Mutating a minibinder against a type I restriction enzyme R protein domain

The target is a type I restriction enzyme R protein N-terminal domain-containing protein.

Target sequence: MPYASPTFSSKVAPLMALTGPYTNGAWTSILSTIFPFPSYLVIPRYRIKAGDSSSKADLVVWDVENNVAKLVYEGKKVGKSTSSIDEADEQLIGYIKTLGVDYGVAAVGRTVAVVKKVNDQLVELQWVDGKMVEDAGEHRYDVVEDADKIEALLKAI

Starting binder: NSEELFSFDMHLSWFIGNGGQMDLAKKLYKEPELIQQMYDRYSELYDNIDEMSDDELIKAFSKVVSEVLN

All structures and binding effects described here were predicted by computation, and none were measured.

The first mutant, F to L at position 6 with Y to S at position 29, was predicted to bind worse than the starting binder. F6 had rested against target T28, S29 and S32, whereas leucine found no lasting contact. Y29 had lain against target S39, V64 and E65, hydrogen bonding to E65, but the short serine reached only P38. Binder D9 and L12 also left target F37, and the starting binder remained the current lead.

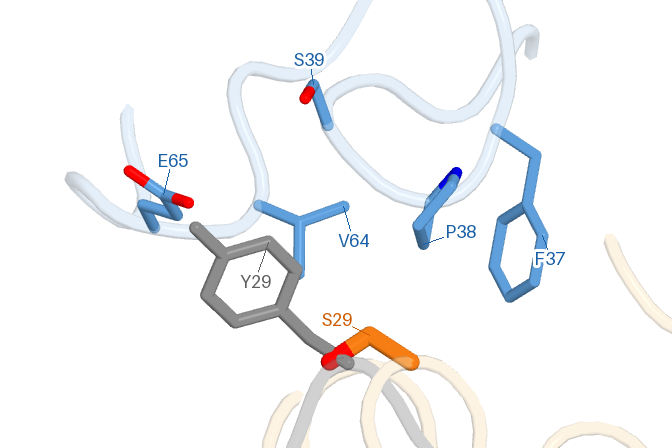
Y to S at position 29 near target F37, P38, S39, V64 and E65, with the old side chain gray, the new one orange and target residues blue. Each close-up shows one of several predicted models, with close polar atoms joined by dashes; the text follows the consensus of the predictions, so the two can differ.

D to Q at position 9, together with Y to K at position 29, came out ahead in the prediction. Q9 lay against target F37 as the aspartate had, but without a charge beside the aromatic ring. K29 gave up V64, kept S39 and replaced the hydrogen bond to target E65 with a salt bridge. Either change could have helped, and both entered the current lead.

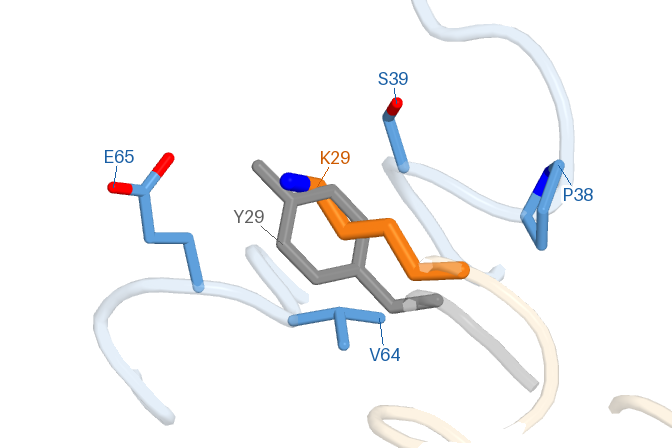
Y to K at position 29, with target P38, S39, V64 and E65.

Changing F to N at position 6 and Q to H at position 9 left predicted binding about the same, so neither was kept. H9 still met target F37, while N6 lost the phenylalanine's contacts with T28 and S32. That packing may have been dispensable, unless histidine made up for it.

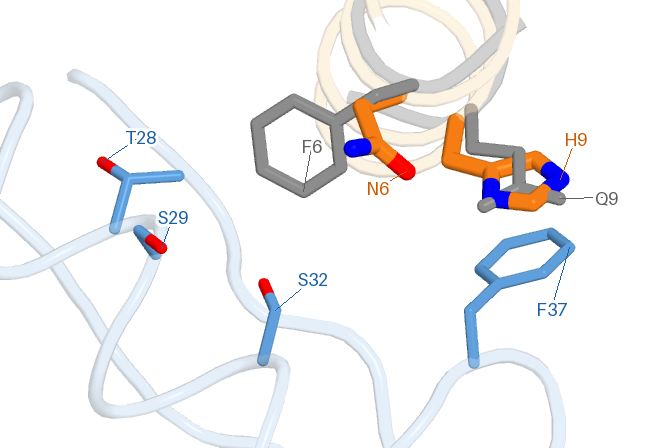
F to N at position 6 and Q to H at position 9, with target T28, S29, S32 and F37.

M to K at position 10 plus V to I at position 65 gave a better predicted binder, which became the current lead. Lysine has a long aliphatic stem and leaned on target T28 as methionine had. Position 65, in the binder's fourth helix, had no sustained target contact before or after. The contacts did not explain the gain.

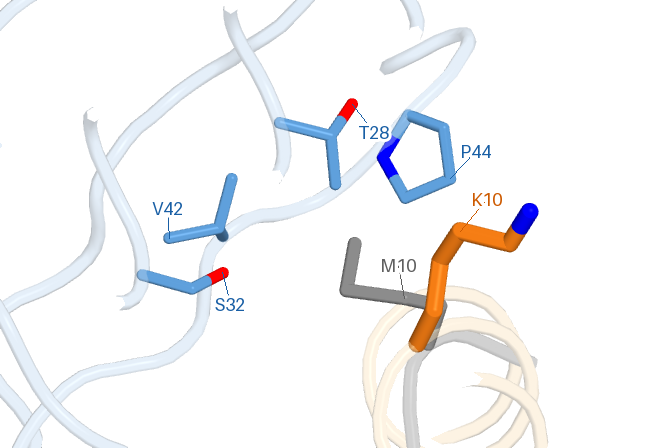
M to K at position 10, with target T28, S32, V42 and P44.

With N to Q at position 18 and M to I at position 22, the mutant scored level with the current lead and was set aside. N18 had hydrogen bonded to the backbone of target P44, R45 and R47 and rested on Y46, but the longer glutamine only grazed I43. I22 traded methionine's contacts with target L41 and W62 for V64 and N67. New contacts elsewhere, including a hydrogen bond from binder K10 to target S29, may have offset the losses.

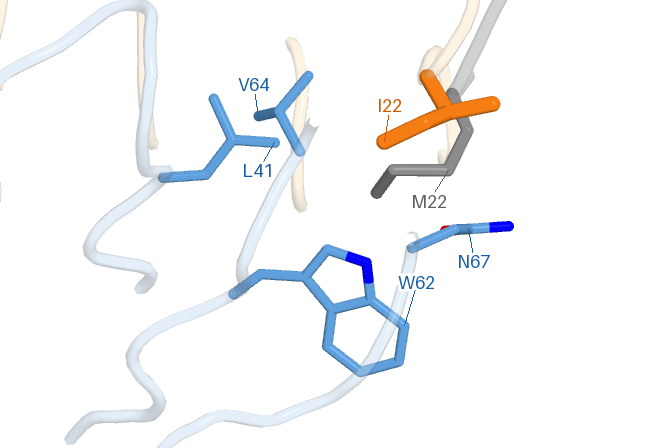
M to I at position 22, with target L41, W62, V64 and N67.

Pairing M to I at position 22 with D to N at position 54 produced a far poorer predicted binder, with no reliable model of the complex. D54 had formed a salt bridge with target R45, which neutral asparagine cannot do. Because I22 had been tolerated in the previous mutant, the lost charge was the likelier cause.

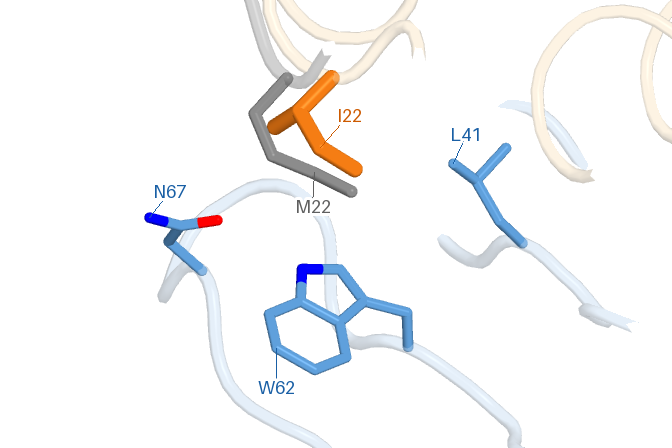
M to I at position 22, with target L41, W62 and N67.

L to F at position 12 and S to A at position 13 together scored below the current lead. F12 stayed on target F37, and A13 settled against F37 and L41, which serine had only brushed. However, binder N18 lost its hydrogen bond to the R45 backbone and F6 left target T28. Tighter nonpolar packing may have shifted the first helix at the expense of other contacts.

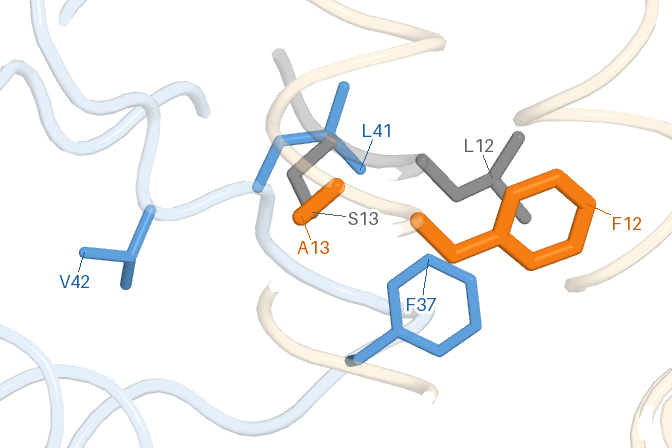
L to F at position 12 and S to A at position 13, with target F37, L41 and V42.

A mutant carrying F to I at position 6 and N to D at position 18 was expected to be a much weaker binder. Its placement on the target was uncertain, so new contacts could not be read. Aspartate resembles asparagine in shape but cannot donate hydrogen bonds to backbone carbonyls, and its charge may have suited the target's P44 to R47 stretch poorly. Replacing F6 could also have contributed.

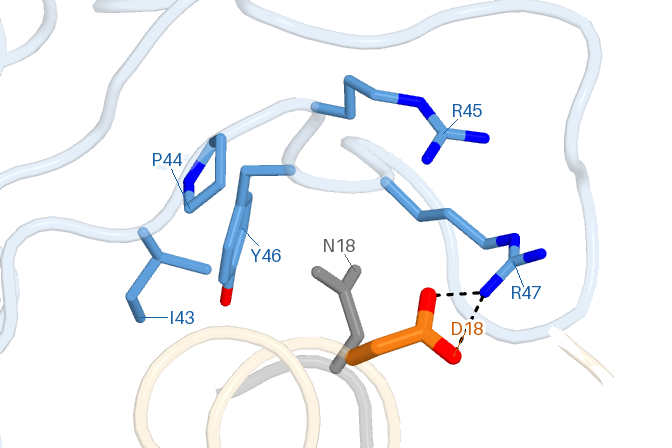
N to D at position 18, with target I43, P44, R45, Y46 and R47.

S to W at position 13, combined with K to Y at position 29, fell far behind in the prediction and yielded no dependable complex. S13 had sat close to target F37, L41, V42 and I43, where tryptophan probably lacked room. Tyrosine removed the salt bridge to target E65, but the starting binder had accommodated it, making W13 the stronger suspect.

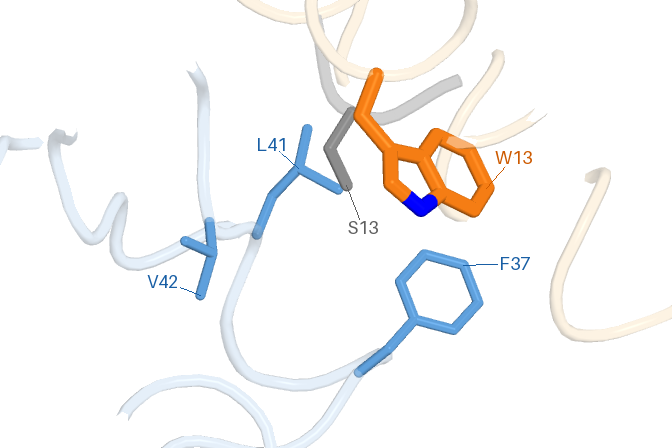
S to W at position 13, with target F37, L41 and V42.

The combination of L to V at position 28 and D to E at position 54 was predicted to bind much worse. V28 sat against target F37 and P38, which leucine had hardly reached, and E54 kept the salt bridge to R45. Elsewhere, binder F6 lost target T28, M22 lost L41 and I35 lost P38. The mutations may have disturbed how the helices sat, though the contacts did not show which was responsible.

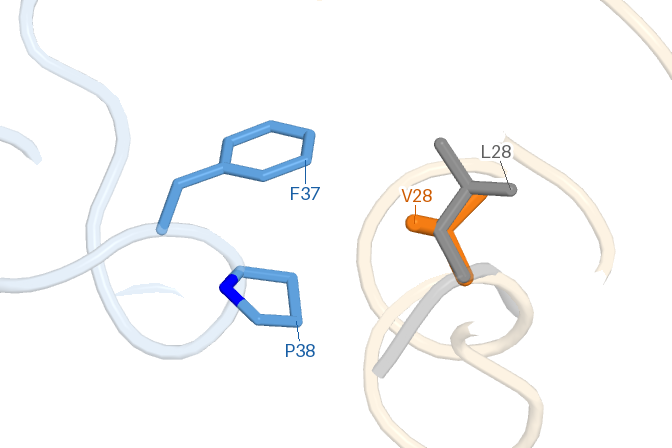
L to V at position 28, with target F37 and P38.

K to R at position 26 with K to D at position 29 scored far below the current lead, and no binding mode could be trusted. The first change conserved the charge of a residue that only skimmed target V64. The second put an acid where lysine had paired with target E65, so repulsion was a plausible cause.

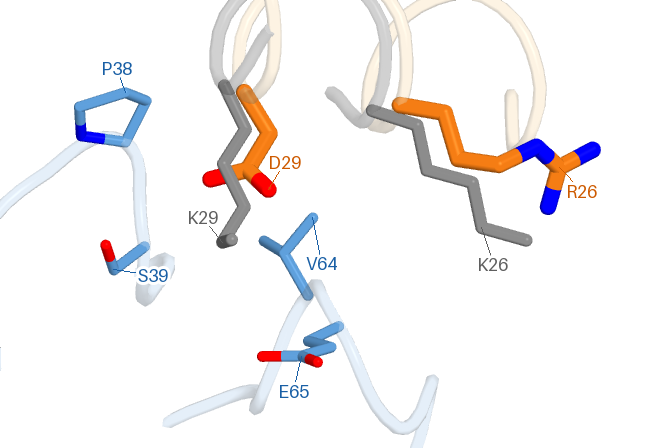
K to R at position 26 and K to D at position 29, overlaid on the current lead's pose, with target P38, S39, V64 and E65.

Introducing Q to W at position 9 and N to E at position 18 made a much poorer predicted binder, without a well-defined complex. Tryptophan may have crowded target F37, where smaller side chains had fitted. Glutamate differed from the tolerated glutamine mainly in charge and hydrogen bond donation, again suggesting that an acid suited position 18 badly.

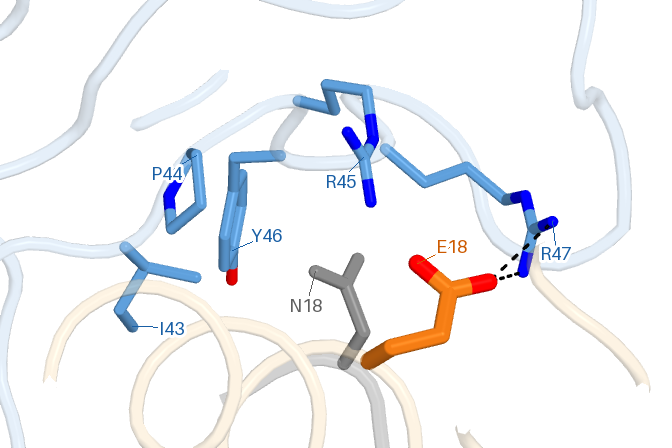
N to E at position 18, with target I43, P44, R45, Y46 and R47.

F to L at position 6 alongside K to D at position 29 came out far behind in the prediction, with no credible placement on the target. Replacing F6, which lay on target T28 and S32, had not always been costly. This result therefore added to the case against an acid facing target E65, although D29 was never tested alone.

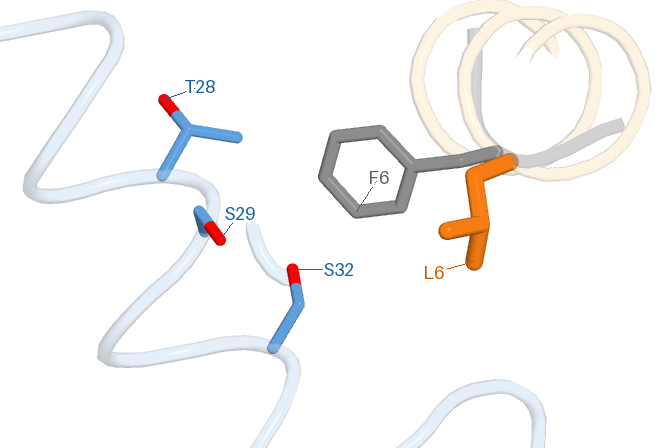
F to L at position 6, overlaid on the current lead's pose, with target T28, S29 and S32.

The mutant with L to R at position 12 and I to L at position 35 was expected to bind far more weakly, and its position on the target was unresolved. Both original residues had touched target F37, with I35 also covering P38. Arginine brought charge into this nonpolar patch, probably a greater disruption than leucine's altered branching.

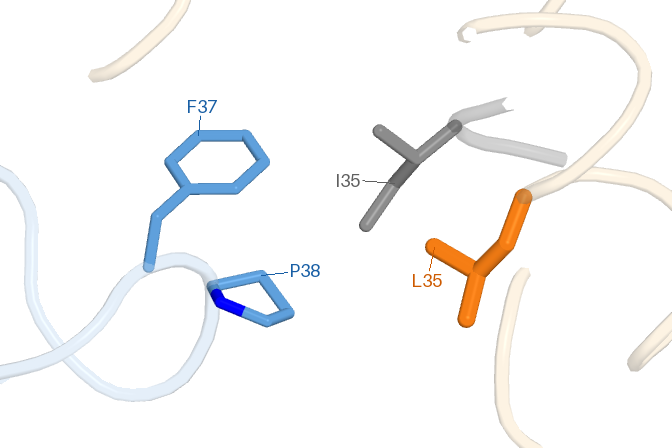
I to L at position 35, overlaid on the current lead's pose, with target F37 and P38.

G to M at position 19 and Y to F at position 42 were together predicted to bind better, and both joined the current lead. Neither position held a persistent target contact before or after, so the interface offered no explanation. Replacing glycine can stabilize a helix, and removing a hydroxyl can favor burial, so the benefit may have arisen within the binder.

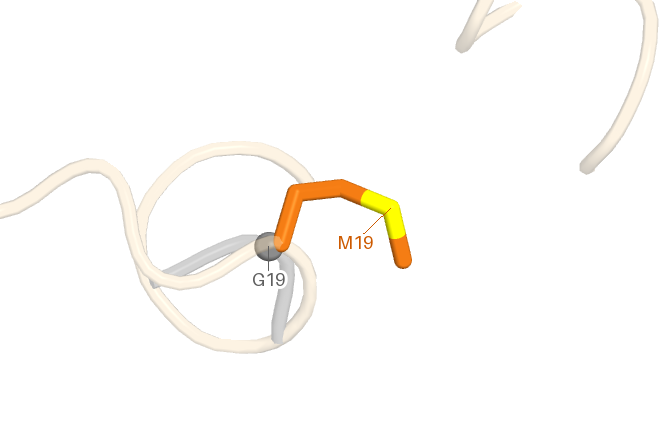
G to M at position 19, with no target residue near enough to be drawn.

N to Q at position 18 with I to F at position 35 made little difference to predicted binding and was not adopted. Q18 lost the hydrogen bonds to the backbone of target R45 and R47, while F35 kept F37 but left P38. Binder K29 picked up P38 and K26 reached target N67, perhaps compensating.

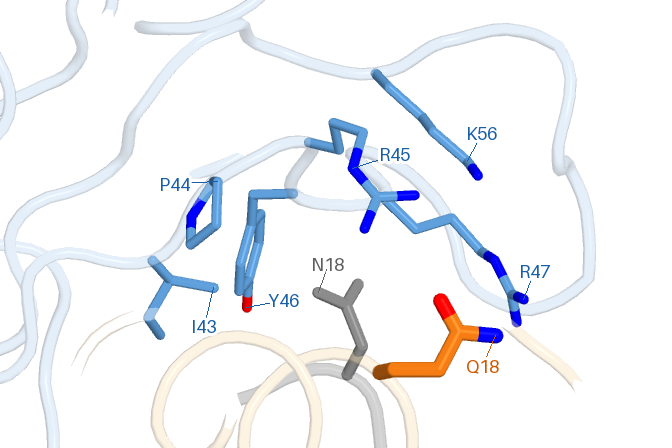
N to Q at position 18, with target I43, P44, R45, Y46, R47 and K56.

The best design overall was the current lead, carrying D to Q at position 9, M to K at 10, G to M at 19, Y to K at 29, Y to F at 42 and V to I at 65. It was predicted to bind far better than the starting binder, with a confidently modelled interface.

Final binder: NSEELFSFQKHLSWFIGNMGQMDLAKKLKKEPELIQQMYDRFSELYDNIDEMSDDELIKAFSKVISEVLN

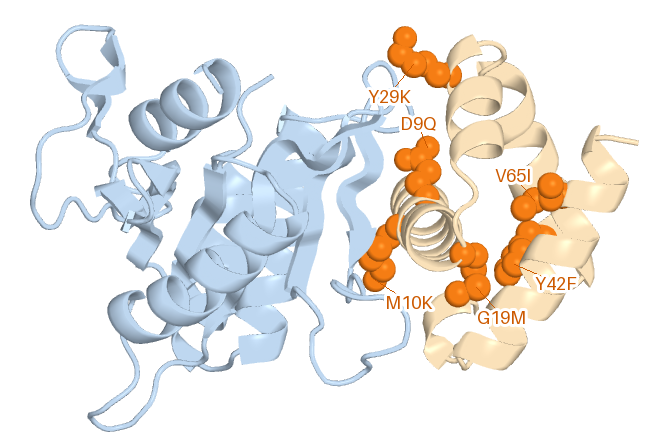
The whole final complex, with the target pale blue, the binder pale orange and side chains that differ from the start as orange spheres.

The predictions favored mostly nonpolar coverage of the target's loops and strands: binder L12 and I35 on F37, I16, M22 and A25 around L41, W62 and V64, and W14 on P44 and R45. Binder F6 and K10 covered the helix around target T28, though F6 appeared replaceable in one pairing. Among polar residues, they favored glutamine at position 9, a neutral amide at 18 beside the target backbone, and aspartate at 54 opposite target R45. Lysine was favored at 29 near target S39 and E65, although its salt bridge was not evident in the final model.

Because mutations came in pairs, the cautions remain inferences. The predictions argued against acids at binder positions 18 and 29, tryptophan at 9 and 13, arginine at 12 and loss of the charge at 54. They also favored looking beyond the contacts, since helix positions 19, 42 and 65 changed in improved mutants without steadily touching the target.